# An antibody Fv against a Streptomyces ATP-binding protein

The target was an ATP-binding protein from Streptomyces.

Target sequence: MSSATAPHRVSAAPSLAVTLENTPEAAAVARDVAGDFLKGLGPPPDRDASDAVVLIVSELVTNAVRHTLTRTCTLSLAAAPGTVTVAVSDASPRPPCERNPDVRGEGGGFGWPMVRRLAVSTSVETSAQGKTVTAVVAREGRRSA

Starting Fv, numbered sequentially along each chain (H: heavy, L: light; target residues go unprefixed): VH: QVQLQESGPGLVKPSETLSLTCTVSGFSVTSFNLHWVRQAPGKGLEWLGVIFYDGDTNYNTPFTSRLTISVDTSKNQFSLKLSSVTAADTAVYYCARSRAGFFDHWGQGTLVTVSS VL: EIVLTQSPDFQSVTPKEKVTITCRASQSVLNNLHWYQQKPDQSPKLLIKHAQLRVSGIPSRFSGSGSGTDFTLTINSLEAEDAATYYCQQNVEEPVTFGQGTKLEIK

Structure prediction before any mutation:
Amino acid sequence: MSSATAPHRVSAAPSLAVTLENTPEAAAVARDVAGDFLKGLGPPPDRDASDAVVLIVSELVTNAVRHTLTRTCTLSLAAAPGTVTVAVSDASPRPPCERNPDVRGEGGGFGWPMVRRLAVSTSVETSAQGKTVTAVVAREGRRSA
Amino acid sequence: QVQLQESGPGLVKPSETLSLTCTVSGFSVTSFNLHWVRQAPGKGLEWLGVIFYDGDTNYNTPFTSRLTISVDTSKNQFSLKLSSVTAADTAVYYCARSRAGFFDHWGQGTLVTVSS
Amino acid sequence: EIVLTQSPDFQSVTPKEKVTITCRASQSVLNNLHWYQQKPDQSPKLLIKHAQLRVSGIPSRFSGSGSGTDFTLTINSLEAEDAATYYCQQNVEEPVTFGQGTKLEIK
């Protein structure tokens, strides 16, 4: 019979994977989903980290909606000690694309460069099923360093 | 405040066309995917179809030959027409808005009875 | 088409008791399973979105869990006002489908 202490409960990391509708309101809907997820964490990330997550979600979903031929995309959020991981996947009837279409900087937001500045790491994975863009965000800034 | 409200005749004769309109406020019909769902008396919920924010549609398989969903962007309304109705089409009809796959707002529903 | 099967179809319950309703999907829907409450002569009301996220204004006695194919709605201390029919719903792929419903009545 297990008698683990309260700190050991973090071994079951919170996560959420949801299908978003690709509409003009998709980014706003995605920000709401991310906000709800973050509020449910114990503890939630600090203010700067939470803002970074919400901004990254908004940018990744906006890019997915702009460049997909499908009606939906998937938003994945996962919390771990020290980090929150954001992933946005699309499934396109066209072959996967490796390049972030936001290289031109047109039409809004600051795109991929902002995501890369806010995130500890980023990656793009392509497959026959589509493309996944992932960003990892630190849950806290370092003030004592 | 988001609201949806169904309107149309409550009685339709067999073989005729059932026609309903959903008037929406608090959002644009061009910003969300919008749905019709019905419920026969004492029965469960049955999805009829969707009109996407860009005007495309998709219908549940049993209704593909009889159902038309359309939008009037100038009136901020979307509509349902179901042709060749029978008594099996007697139901409460709801319009609803989806967000991320769930229906966050529903109309009050309107009962349509198909009877001679 | 993704079939959602609820259990039980009907349950007569005593106030203050814990109630558990299940929904099984014929194929994975990830976390994209939503729960509604419908009282007589009313529209469905969203309770839980994405399997586990309680909608603002919904009492904390309602909770949802599960992922993939097996999902549970729990009412931890039933109140008389909770007598209603409950539906699960998915929209991972069209057609959008609902479970057949679970009717709760007060003993």

None of these binders was made or tested, so all structures and outcomes are computed predictions.

## Light CDR1 and the heavy-chain loops

In round 1, with H:L34T and L:L30N, predicted affinity increased. Neither leucine nor threonine at H:34 made steady contact with the target, and L:Asn30 only grazed Ala17, as the leucine had. The contacts did not explain the gain. Both substitutions were carried forward in the best design so far, the incumbent.

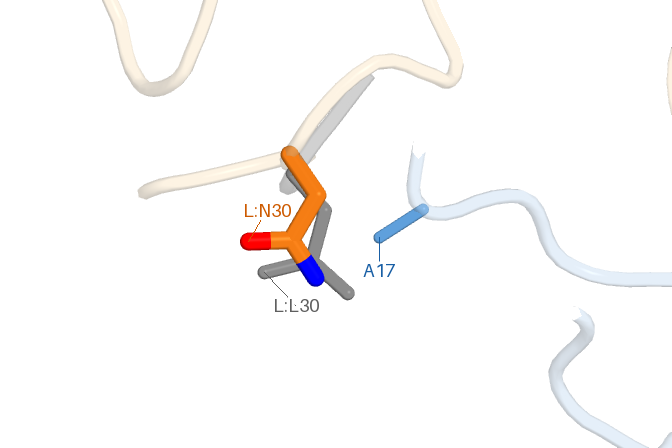
L:L30N beside target Ala17, with the old side chain gray, the new one orange and the target blue. These views use one predicted model apiece and draw its polar contacts as dashes; the text goes by what most predictions agree on, which may be fewer bonds.

Round 2 assessed H:Y53F with H:A100Y, and modelled binding was far weaker than the incumbent's. H:Tyr53 had rested against Thr23 and Pro24, while H:Ala100 had brushed Thr19, Leu20, Glu21 and Val29. The variant could not be placed reliably on the target. Tyrosine may have been too large for the alanine's space, though this round could not separate that from the lost hydroxyl at H:53.

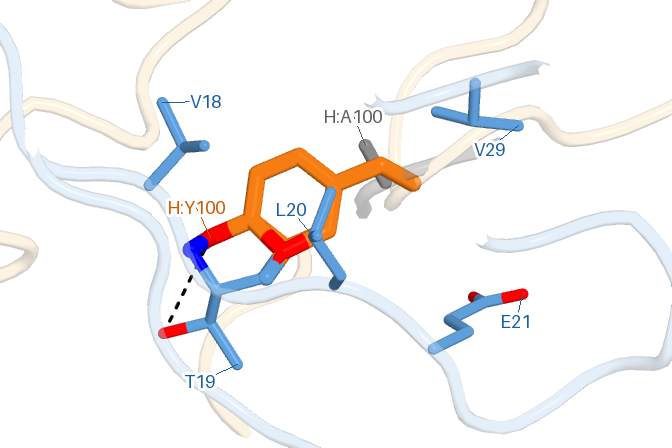
H:A100Y among target Val18, Thr19, Leu20, Glu21 and Val29.

Round 3's H:F32S variant was expected to keep roughly the incumbent's affinity. The phenylalanine ring had lain against Glu25. Serine hydrogen-bonded to that glutamate instead, as did the neighbouring H:Ser31. Hydroxyls suit a carboxylate and plausibly made up for the lost packing, but the incumbent kept H:Phe32.

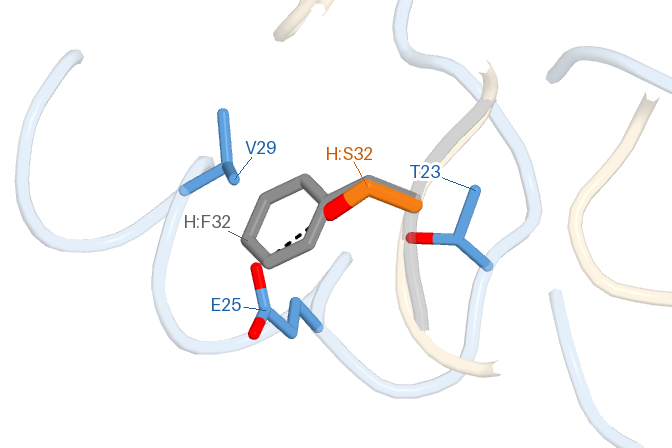
H:F32S near target Thr23, Glu25 and Val29.

In round 4, the H:S31D and H:D54N variant was a far weaker predicted binder. H:Asp31 kept the backbone hydrogen bond to Thr23 but pressed a negative charge against Glu25. Neutral H:Asn54 lost the aspartate's salt bridge to Arg71 and found no lasting replacement. Either electrostatic change could have been responsible.

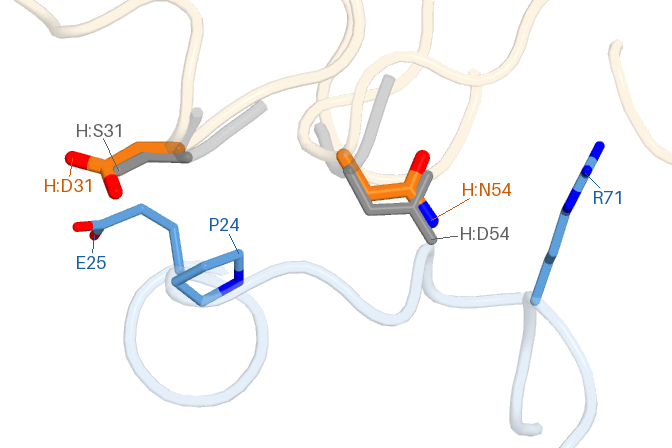
H:S31D and H:D54N with target Pro24, Glu25 and Arg71.

With H:N33K and H:A100N in round 5, computed affinity fell sharply. H:Lys33 turned a hydrogen bond to Glu21 into a salt bridge. H:Asn100 reached further than alanine, bonding to the backbone of Thr19 and Glu21 and packing against Leu20 and Val29. The light chain gained contacts too.

However, H:Asp54 and H:Asp56 lost their salt bridges to Arg71, and H:Ser31 its bond to Thr23. The longer side chains may have shifted the Fv, gaining local contacts at the expense of others.

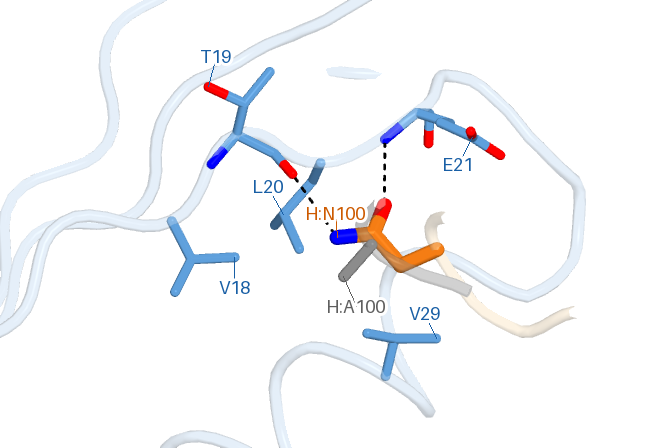
H:A100N among target Val18, Thr19, Leu20, Glu21 and Val29.

Round 6 examined H:N33L with H:Y53V, and predicted binding was much weaker than the incumbent's. No dependable bound structure emerged. Leucine cannot reproduce the asparagine's hydrogen bond to Glu21, and valine offers Thr23 and Pro24 less surface than tyrosine, so either could have contributed.

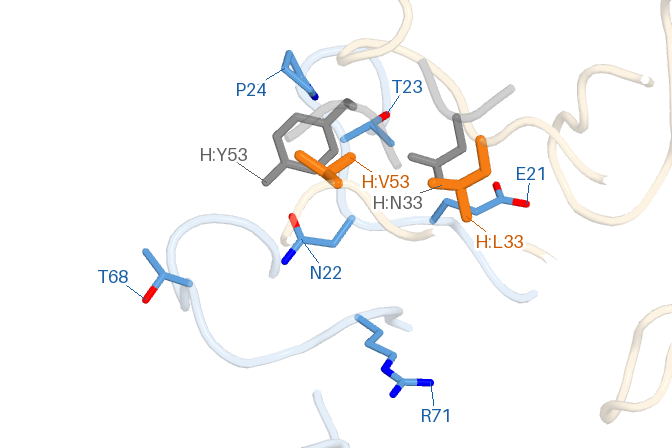
H:N33L and H:Y53V with target Glu21, Thr23, Pro24 and Arg71.

Round 7's variant, H:Y53L with H:D54W, was predicted to lose a great deal of affinity. Its position on the target was also uncertain. The substitutions removed the ring beside Pro24 and replaced a charged partner of Arg71 with a bulky neutral residue, both plausible costs. The round 1 design remained the incumbent.

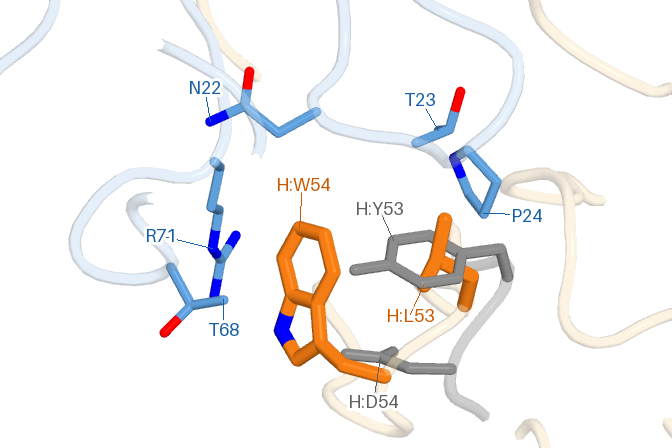
H:Y53L and H:D54W with target Thr23, Pro24, Thr68 and Arg71.

## Light CDR2 and the Arg71 patch

In round 8, the L:Q52I variant was a stronger predicted binder than the incumbent. Glutamine and isoleucine both lay against Leu16, but a hydrocarbon side chain probably suited that nonpolar neighbour better than an amide. L:Asn30 also settled against Ala17. The substitution was carried forward.

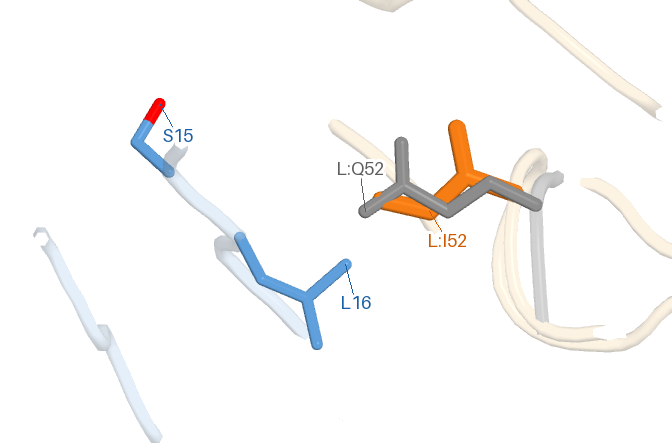
L:Q52I beside target Ser15 and Leu16.

With H:D56S and L:I52T in round 9, modelled affinity dropped steeply. H:Ser56 offered Arg71 a hydrogen bond in place of a salt bridge, and the smaller, more polar L:Thr52 lost steady contact with Leu16. L:Asn30 also loosened from Ala17, and L:Leu53 from Asp36. Charge pairing and packing suffered together, so their shares could not be separated.

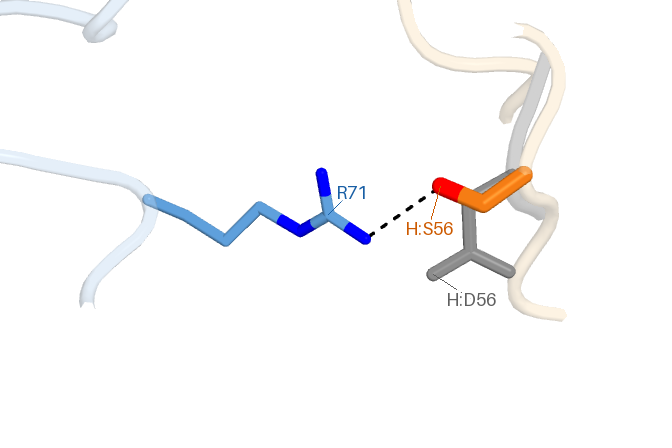
H:D56S beside target Arg71.

Round 10 assessed H:F52Y with H:S98L, and computed binding was about on par with the incumbent's. H:Tyr52 leaned on Arg71 as phenylalanine had, while H:Leu98 traded serine's hydrogen bond to Glu21 for packing. H:Asn33 lost its Glu21 bond too, and L:Ile52 and L:Leu53 lost their packing.

New hydrogen bonds, from the H:Ala100 backbone to Glu21 and from L:Asn32 to the Ala17 backbone, may have balanced those losses. Neither substitution was kept.

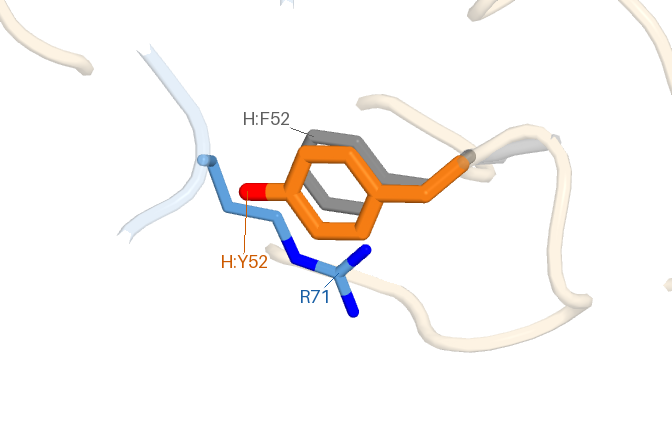
H:F52Y beside target Arg71.

Round 11's L:L53D variant was expected to lose affinity. Leucine had rested on Asp36 in the target's helix, whereas aspartate made no steady contact, and L:Ile52 came away from Leu16. Repulsion between the carboxylates may have displaced the loop.

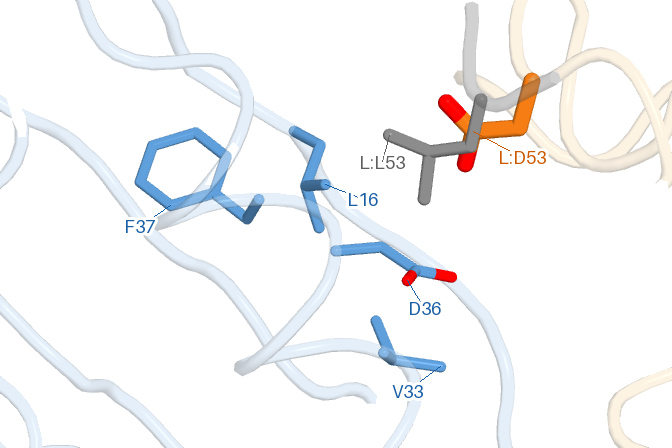
L:L53D with target Leu16, Val33, Asp36 and Phe37.

## Heavy CDR3 and the target strand

In round 12, the H:S98N variant was a far weaker predicted binder than the incumbent. Asparagine touched Glu21 without keeping serine's hydrogen bond. The backbone bonds from H:Gly101 to Glu21 and from H:Ser31 to Thr23 also disappeared, although L:Asn91 gained a bond to Glu21 and some packing formed nearby. Leucine had been tolerated here alongside H:F52Y, so the wider disturbance was a likelier cause than the missing hydroxyl alone.

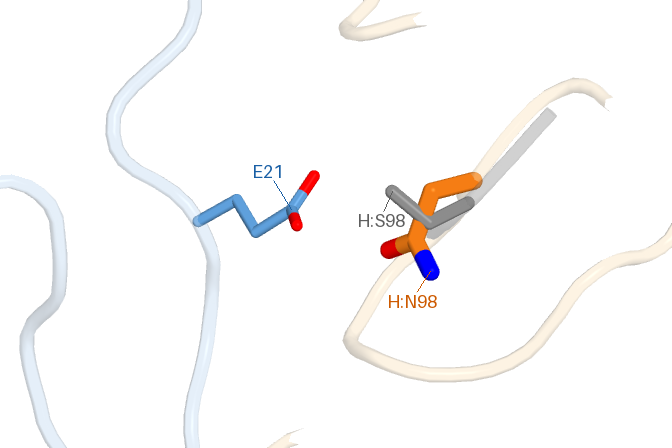
H:S98N beside target Glu21.

With H:A100Y alone in round 13, predicted affinity decreased sharply. Alanine had fitted lightly against Thr19, Leu20, Glu21 and Val29, but tyrosine left no credible bound arrangement, probably through crowding. This substitution could therefore have accounted for round 2, leaving the effect of H:Y53F unknown.

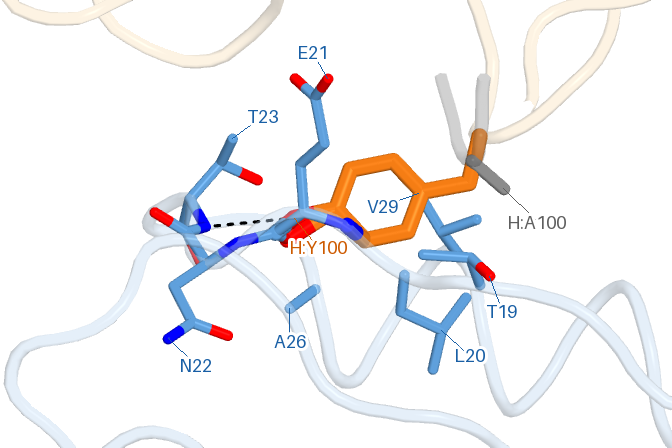
H:A100Y among target Thr19, Leu20, Glu21, Ala26 and Val29.

Round 14 examined H:F102E with L:N31H, and modelled binding was stronger than the incumbent's. Neither residue at H:102 steadily touched the target. L:His31 preserved the asparagine's packing against Leu16 and its hydrogen bonding to the Ala17 backbone, and also bonded to the backbone of Ser15. H:Ala100 now sat firmly against Leu20.

A longer grip on the strand was a plausible explanation, but an indirect effect of H:Glu102 could not be excluded. Both substitutions were kept.

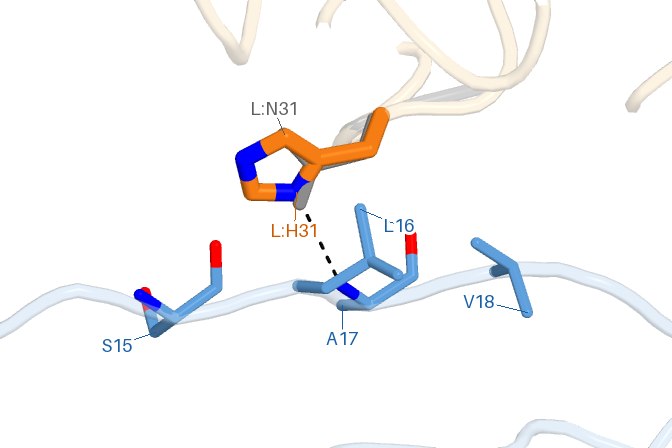
L:N31H along target Ser15, Leu16, Ala17 and Val18.

## The whole interface

The best design combined H:L34T, H:F102E, L:L30N, L:N31H and L:Q52I. It had a confidently modelled interface and was predicted to bind far better than the starting Fv.

Final sequence: VH: QVQLQESGPGLVKPSETLSLTCTVSGFSVTSFNTHWVRQAPGKGLEWLGVIFYDGDTNYNTPFTSRLTISVDTSKNQFSLKLSSVTAADTAVYYCARSRAGEFDHWGQGTLVTVSS VL: EIVLTQSPDFQSVTPKEKVTITCRASQSVNHNLHWYQQKPDQSPKLLIKHAILRVSGIPSRFSGSGSGTDFTLTINSLEAEDAATYYCQQNVEEPVTFGQGTKLEIK

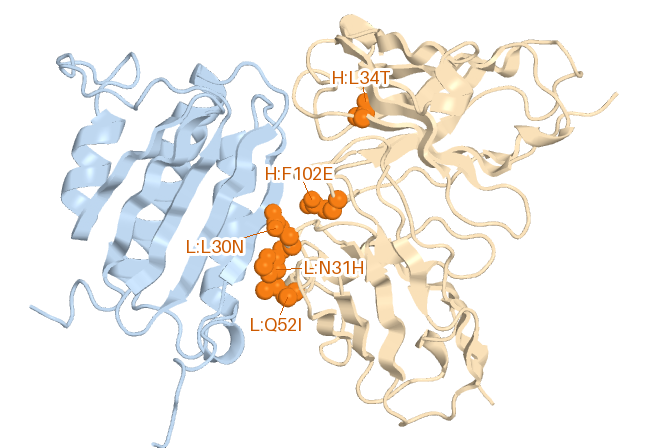
The final complex, with the target pale blue, the binder pale orange and side chains that differ from the start as orange spheres.

Along the strand from Ser15 to Thr19, the predictions favored hydrogen-bonding side chains, L:His31 and L:Asn32, with nonpolar L:Ile52 beside Leu16. That isoleucine was the only gain traced to a single substitution. Glu21 was held by H:Asn33, H:Ser98 and the H:Gly101 backbone, next to a small H:Ala100.

Around Arg71, the favored designs kept acidic H:Asp54 and H:Asp56 and an aromatic ring at H:52, with H:Tyr53 against Thr23 and Pro24, though this evidence came from paired substitutions. On the helix, H:Arg99 paired with Asp32 and L:Lys49 with Asp36, but neither was varied.

The predictions argued against bulk at H:100, asparagine at H:98, and acidic residues facing the target's acids, at L:53 and possibly H:31. They also favored preserving the network around Glu21, Thr23 and Arg71 over adding contacts at its expense.